# A nanobody against the RecA-dependent nuclease: reading the interface

The starting design was a 115-residue nanobody that sat against two helical stretches of its target, the recombination enhancement RecA-dependent nuclease from unclassified Caudoviricetes.

Target sequence: MNSKEKAHIEKVVSLGCVVCSELGIQDSPAEAHHIGNGTMGKKASNFEVIPLCPSHHRLGGYGVAVHAGRKAFESAYGTERGLLEIVLEKVNE

Starting nanobody: QLQLVESGGGLVQAGGSMRLSCAASRNFALGIVGWHRQAPGKQRELVAKIYRNEEDAADSVKGRFTISRDNTKNTVYLQMNSLKVEDTAVYYCAARKILSTDPYWGQGTQVTVSS

Predicted structure:
């Protein structure tokens, strides 16, 4: 991972959890989540990351954490690509 | 900016049903979306609103109109049943973030209920 990719991910994570932020909850520390490319044998882009708190990323249950079920997560919060659009607008301010 | 496009309006006989759609140009799953209507010579009034899985409808349409959403399609629906002539209006979709007071508005779709 090059220096531009590292800087991008650091800025994304610094925004805090995008789901919490859209719910009006601020200062929710985030982890980087590479959005689903799903394609076998292809690597996720380091520019296609969204910031998710541990609960929305991996520790929440079905319908809360993206790792517990992507389709249920997307039904609740919108698609991963849709959330990425929100994040990229904020990064490019 | 968020853009909203209403569709599904038209002419319907009293007692009939109609479904309106409000398509958002991007993810708005965690915002508040409402349907409003404005009859000629009257002020615009809230008809129904939805936030996540919680919905409410104005007393005048409660039991007849149901609001719902599909977050994977960025679309909110208004199912209108048992339509009355007094439901004739232009119906507008409005959306806002939970902490904002400034909604985005659609262009409106005409609903005309004939007797």
């Amino acid at each position: 991972m090059n220096s531009k990719e590292k800087a991008h991910i650091e800025k994304v994570v610094s925004l805090g959890c995008v789901v919490c932020s859209e719910l009006g909850i601020q200062d929710s520390p985030a982890e980087a989540h590479h959005i689903g490319n799903g394609t076998m044998g292809k690597k996720a882009s380091n520019f296609e990351v969204i910031p998710l708190c541990p609960s929305h990323h991996r520790l929440g249950g079905y319908g809360v954490a993206v790792h517990a079920g992507r389709k249920a997560f997307e039904s609740a919060y919108g698609t991963e690509r849709g959330l990425l659009e929100i994040v990229l607008e904020k990064v490019n301010e | 900016q968020l853009q909203l496009v209403e569709s599904g309006g038209g002419l319907v006989q009293a007692g009939g049903s109609m479904r309106l759609s409000c398509a958002a140009s991007r993810n708005f799953a965690l915002g508040i979306v409402g349907w409003h209507r404005q009859a000629p010579g009257k002020q615009r009034e809230l008809v129904a609103k939805i936030y996540r899985n919680e919905e409410d409808a104005a007393d005048s349409v409660k039991g007849r109109f149901t609001i719902s959403r599909d977050n994977t399609k960025n679309t909110v629906y208004l199912q209108m049943n048992s339509l009355k002539v007094e439901d004739t209006a232009v119906y507008y979709c409005a959306a806002r973030k939970i902490l904002s007071t400034d909604p985005y508005w659609g262009q409106g779709t005409q609903v005309t209920v004939s007797s």

Numbering runs sequentially along each chain, without an antibody scheme. In CDR1, Leu30 lay in a largely hydrophobic patch formed by target Val19, Glu22, Leu23 and Tyr77, with binder Arg26, Asn27 and Ala29 making further contacts. CDR2 touched target Leu23, CDR3 met target Glu22 and Gly24, and framework residues Asn71 and Thr72 rested along target Glu74 to Ala76. All structures here were predicted, and effects on binding were computed from their interfaces rather than measured. Each round began from the baseline, the best design up to that point.

## The CDR1 face and its neighbors

Round 1 made the substitution Arg26Asn, replacing a side chain that formed a salt bridge with target Glu89. The variant ranked far worse than the baseline and could not be placed reliably on the target. Asparagine is short and neutral, so it probably lacked both the reach and the charge for that pairing.

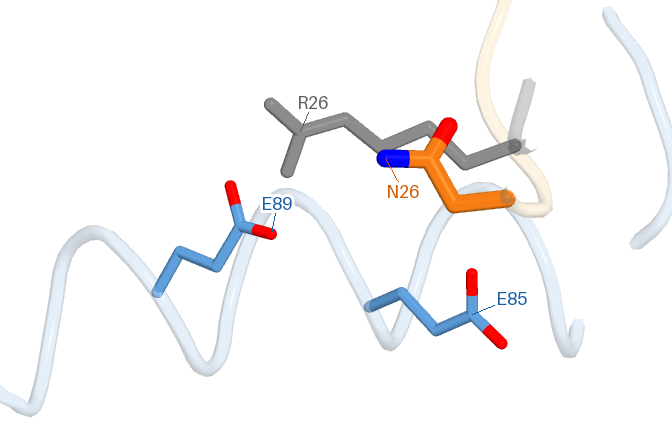
Arg26Asn is laid onto the earlier pose near target Glu85 and Glu89, with the old side chain gray, the new one orange and target residues blue. Dashes in these pictures mark polar contacts in a single prediction; some don't hold up in repeat predictions, and the text doesn't count them.

Leu30Arg, in round 2, changed the residue nestled among target Val19, Glu22, Leu23 and Tyr77. It was computed to be strongly unfavorable, and no trustworthy complex emerged. Burying a charge there likely cost more than nearby Glu22 could repay.

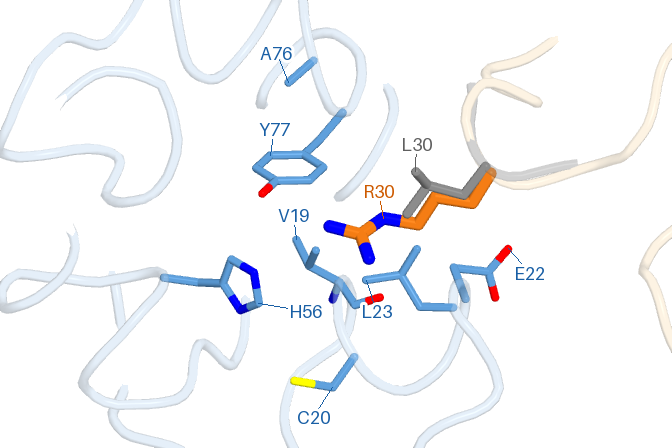
Leu30Arg is overlaid on the earlier pose among target Val19, Glu22, Leu23 and Tyr77.

Round 3 combined Ala29Thr in CDR1 with Leu99Tyr in CDR3, where the old residues touched target Tyr77 and Gly24, respectively. The pair underperformed badly in silico, leaving the nanobody's position uncertain. Both substitutions added bulk and a hydroxyl, and their effects could not be separated.

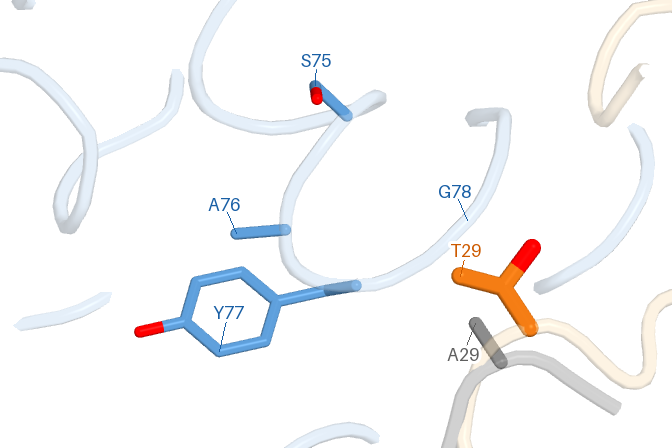
Ala29Thr is shown beside target Ala76, Tyr77 and Gly78.

Binder Asn27 hydrogen-bonded to the backbone of target Tyr77 and lay against Gly82 and Ile86. Round 4 tried Asn27Val, which was far inferior by the score and gave no dependable pose. Valine's side chain cannot hydrogen-bond, and its branching close to the backbone may also have suited the loop poorly.

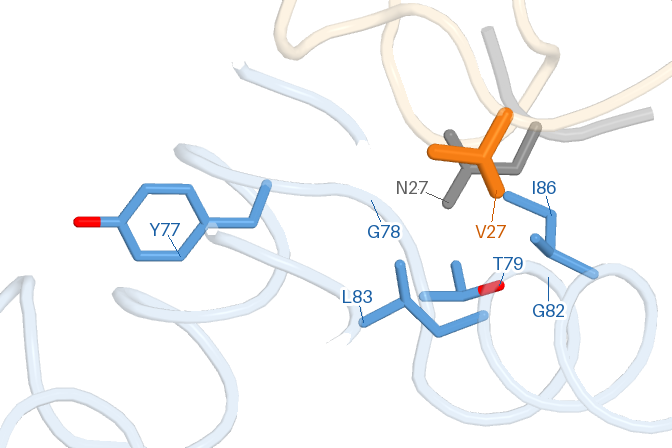
Asn27Val is shown with target Tyr77, Gly82 and Ile86.

In round 5, Arg52Phe altered the CDR2 residue that leaned on target Leu23. This design ranked much worse, with its docking unresolved. Phenylalanine would seem a reasonable partner for leucine, so the old contact did not explain the result.

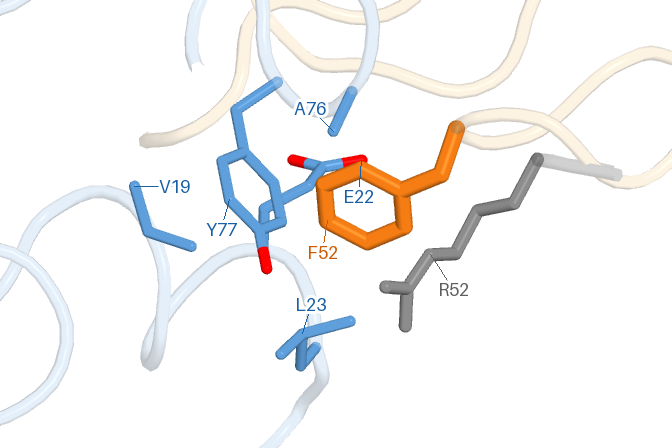
Arg52Phe appears near target Leu23, Ala76 and Tyr77.

## The patch around binder position 30

Round 6 introduced Leu30Tyr at the contact with target Val19, Glu22, Leu23 and Tyr77. The variant underperformed the baseline by a wide margin in silico and found no convincing placement. A rigid ring with a polar tip was probably hard to accommodate between these helices.

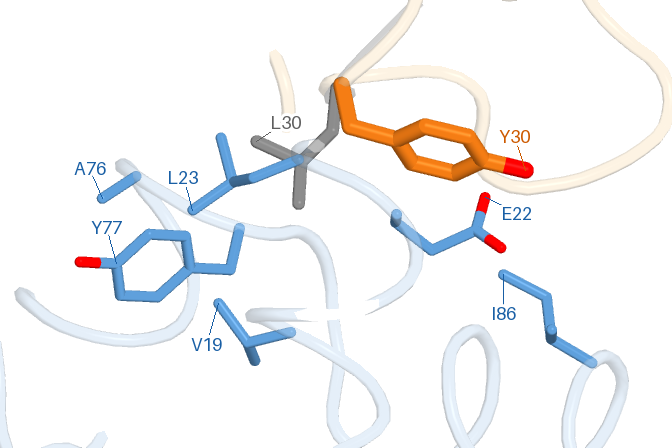
Leu30Tyr is superimposed on the earlier pose beside target Val19, Leu23 and Tyr77.

Leu30Lys replaced the same leucine in round 7. It was computed to be highly unfavorable, and the arrangement of the complex was again in doubt. As with arginine, the likely difficulty was a positive charge in mostly nonpolar surroundings.

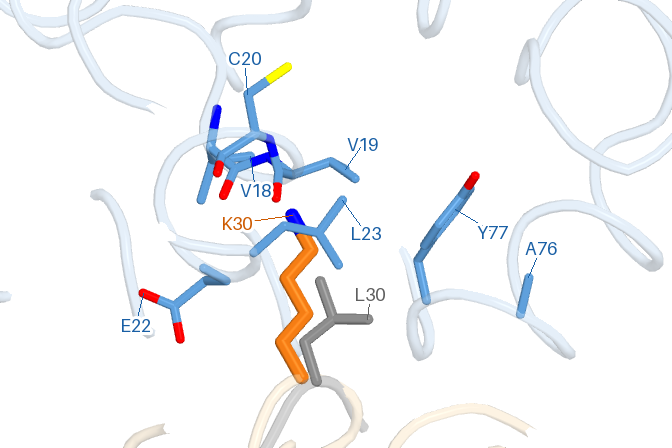
Leu30Lys is laid onto the earlier pose near target Val19, Glu22 and Tyr77.

Round 8 offered that patch an isomer, through Leu30Ile. It ranked worse, though less severely than the preceding substitutions, and still lacked a reliable pose. Hydrophobicity alone was apparently insufficient, and the position of the branch seemed to matter too. The starting design remained the baseline.

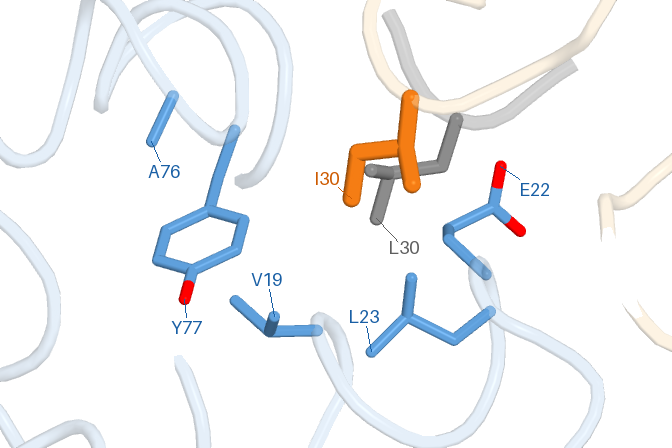
Leu30Ile is shown among target Val19, Glu22, Leu23 and Tyr77.

## The target surface from Tyr77 to Ile86

Round 9 paired Asn27Tyr with Ala57Tyr. The asparagine had contacted target Gly82, Ile86 and the Tyr77 backbone, while the CDR2 alanine had no steady partner. The variant outperformed the baseline in silico, and both substitutions were carried forward.

Tyr27 lay across target Gly78, Gly82 and Ile86 and hydrogen-bonded to the Thr79 backbone. Glycines leave the main chain exposed, which may have given the ring a flat seat. The pose also shifted: binder Arg26 traded its salt bridge with target Glu89 for one with Glu22, and binder Ala29 left target Tyr77. Binder Arg52 moved from target Leu23 to Ala76, touching it and hydrogen-bonding to its backbone. Tyr57 made no steady contact, but neither substitution was tested alone, so the gain belonged to the pair.

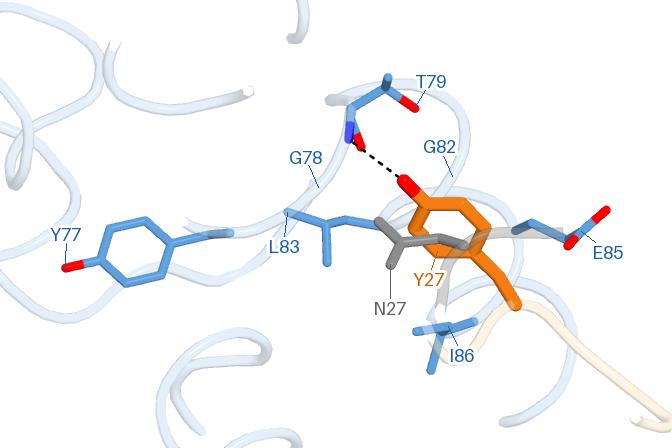
Asn27Tyr is shown against target Gly78, Thr79, Gly82 and Ile86.

In round 10, Tyr27Asn took that ring off the target's glycines, while Ile98Glu changed a CDR3 residue resting on target Leu23. By the score the result was greatly inferior, and the nanobody had no well-defined position. Losing the ring, setting a carboxylate against leucine, or both could have been responsible.

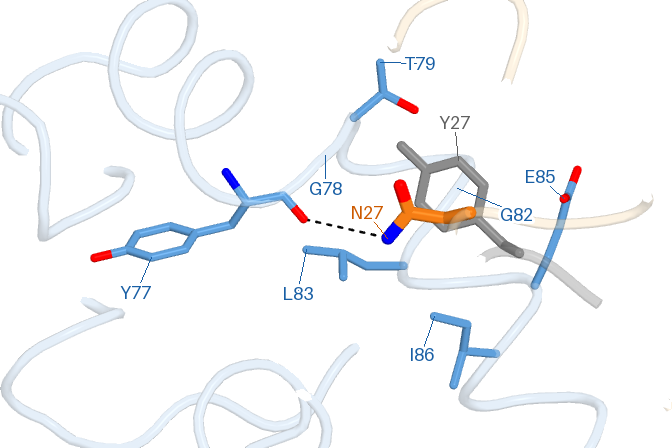
Tyr27Asn appears beside target Gly78, Thr79, Gly82 and Ile86.

Round 11 tested Leu30Met, with the leucine still contacting target Val19, Glu22, Leu23 and Tyr77. The two designs ranked about equally, so Leu30 stayed. Methionine kept the same partners, probably because a flexible, nonpolar chain without isoleucine's early branch could fill much the same space.

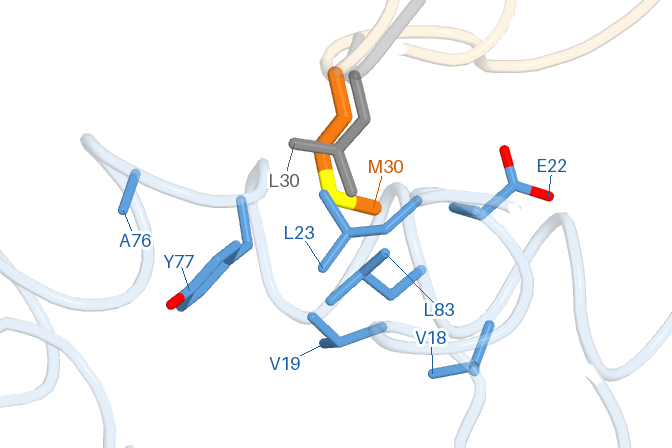
Leu30Met is shown among target Val19, Glu22, Leu23 and Tyr77.

## CDR3 and the turn at target Gly24

Binder Lys97 now hydrogen-bonded to the backbone of target Ser21 and ran along Glu22 and Gly24. Lys97Arg, in round 12, was computed to be very unfavorable, with no credible docking. Because the charge was preserved, the longer side chain and its broad guanidinium group may have been a poor geometric match.

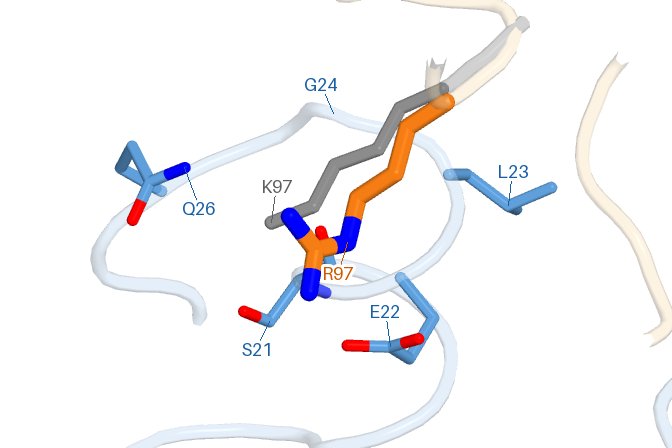
Lys97Arg is overlaid on the earlier pose near target Ser21, Glu22 and Gly24.

Round 13 made Lys97Asn at that same contact. The design ranked far below the baseline, and its binding mode could not be established. Asparagine can donate hydrogen bonds, but it was probably too short to reach the target backbone as lysine had.

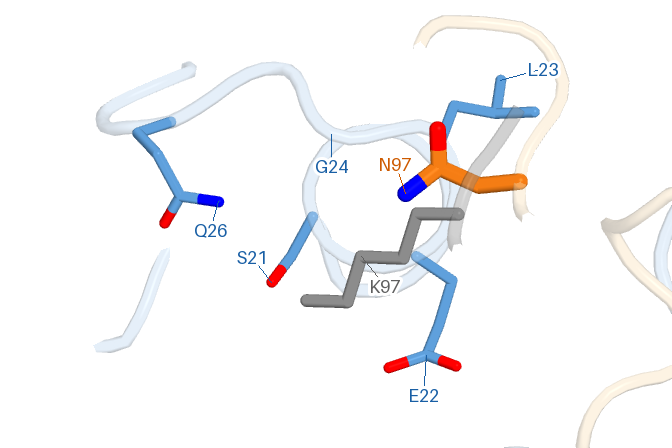
Lys97Asn is shown with target Ser21, Glu22 and Gly24.

Leu99Asp followed in round 14. The leucine had nestled against target Leu23 and Ile25, and its main chain hydrogen-bonded to that of Leu23. In silico the variant underperformed heavily, yielding no secure pose. Aspartate could in principle keep the main-chain bond, so trading nonpolar packing for a charge was the likelier problem.

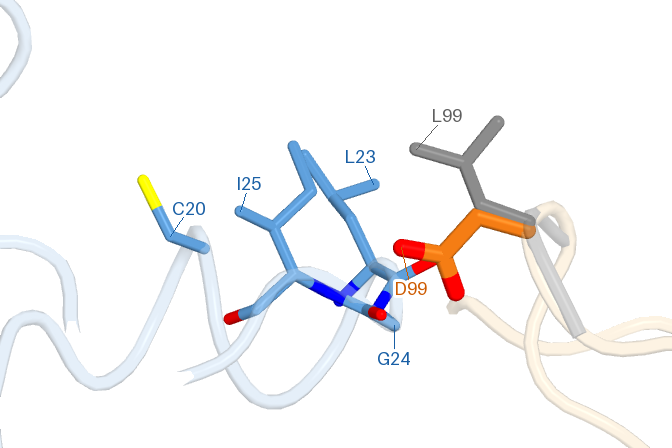
Leu99Asp is laid onto the earlier pose beside target Leu23, Gly24 and Ile25.

## Around target Glu22 and Gly78

Round 15 made Ala29Phe in CDR1, where the alanine only grazed target Gly78. The variant was superior by the score and became the baseline. Phe29 lay against target Tyr77 and Gly78, and binder Arg26 regained its salt bridge with target Glu89, also packing against it. The ring probably covered surface that a methyl group could not reach.

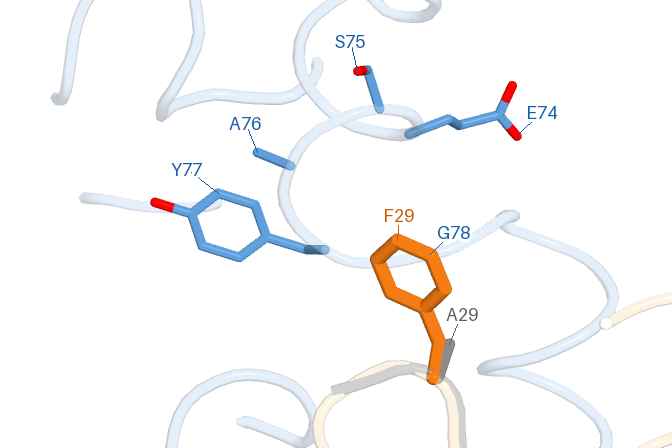
Ala29Phe is shown next to target Tyr77 and Gly78.

Gly31Trp, in round 16, changed a CDR1 position that had no consistent contact with the target. It ranked far better and was carried forward. Trp31 hydrogen-bonded to target Glu22, and binder Leu99 gained contact with target Gly24. The indole NH is a suitable donor for a carboxylate, and replacing glycine may also have steadied the loop, since the new contacts alone seemed modest for so large an improvement.

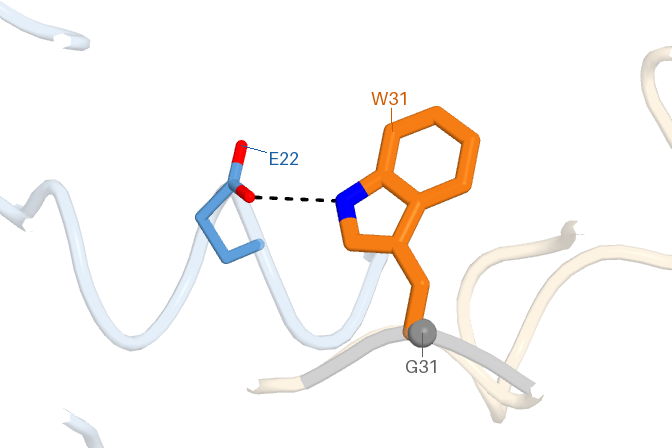
Gly31Trp is shown with target Glu22.

Round 17 tried Lys97Tyr, with the lysine still bonded to the target's Ser21 backbone and lying along Glu22 and Gly24. The substitution was computed to be unfavorable and was not kept. Tyr97 touched target Glu22, Leu23 and Gly24, and binder Phe29 gained contact with target Ala76, but the Ser21 hydrogen bond disappeared. Together with the arginine and asparagine variants, this suggested that the site preferred lysine's particular reach and compact charged tip.

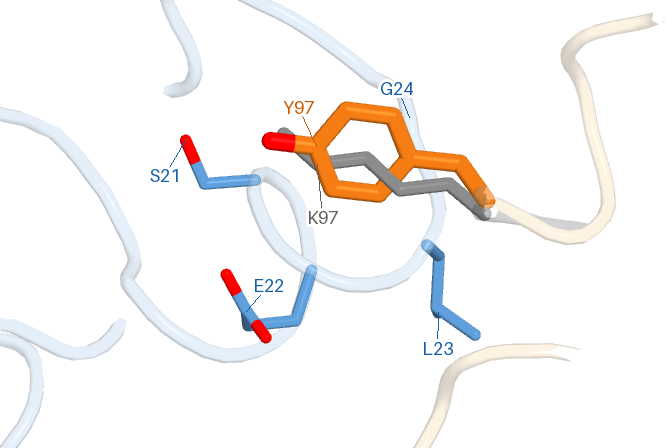
Lys97Tyr appears alongside target Ser21, Glu22, Leu23 and Gly24.

Round 18 made Tyr27Lys. In the baseline, the tyrosine covered target Gly78, Gly82, Leu83 and Ile86 and hydrogen-bonded to the Thr79 backbone, while its own backbone bonded to target Glu85. The variant was far inferior by the score. Lys27 formed a salt bridge with target Glu85 and touched Ile86, but gave up the glycines and Thr79. Binder Phe29 picked up target Gly82, Leu83 and Ile86, while binder Arg26 lost packing against target Ile86 and Glu89. The new charge pair apparently could not replace the ring's broad fit and hydrogen bonding.

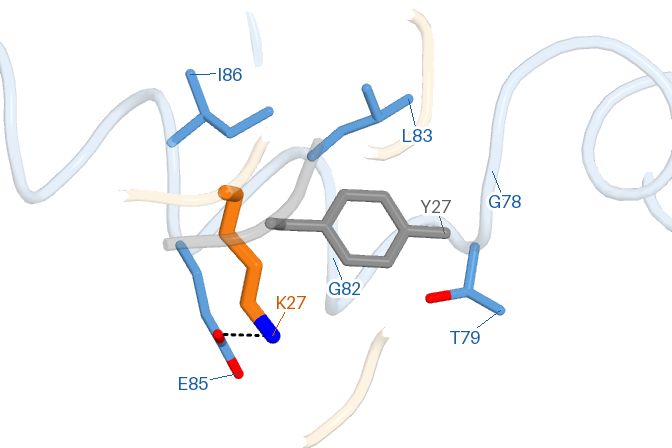
Tyr27Lys is shown with target Gly78, Gly82, Glu85 and Ile86.

## The interface as a whole

The best design was the one from round 16, carrying Asn27Tyr, Ala29Phe, Gly31Trp and Ala57Tyr. It ranked far better than the start, and its interface was predicted with confidence.

Final nanobody: QLQLVESGGGLVQAGGSMRLSCAASRYFFLWIVGWHRQAPGKQRELVAKIYRNEEDYADSVKGRFTISRDNTKNTVYLQMNSLKVEDTAVYYCAARKILSTDPYWGQGTQVTVSS

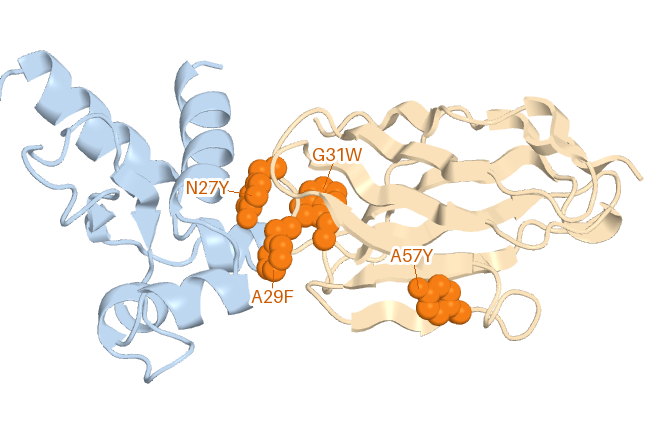
The whole final complex is shown with the target pale blue, the binder pale orange and the side chains that differ from the start as orange spheres.

The predictions favored a binder whose CDR1 laid aromatic rings on the target surface from Tyr77 to Ile86: tyrosine at position 27, able both to pack and to hydrogen-bond, and phenylalanine at 29. They favored leucine or methionine at 30 for the patch around target Val19 and Leu23, tryptophan at 31 to donate a hydrogen bond to target Glu22, and arginine at 26 to pair with target Glu22 and Glu89.

Outside CDR1, the preferred binder kept Arg52 and Lys97 to reach the target backbone at Ala76 and Ser21, respectively, and held nonpolar Ile98 and Leu99 against the target's Leu23 to Ile25 stretch. The predictions argued against positive charge, tyrosine or isoleucine at binder position 30, aspartate at 99, valine or lysine at 27, and every replacement tried for Arg26, Arg52 and Lys97. Even conservative substitutions could rank poorly, so side-chain shape and reach appeared to matter alongside charge and hydrophobicity.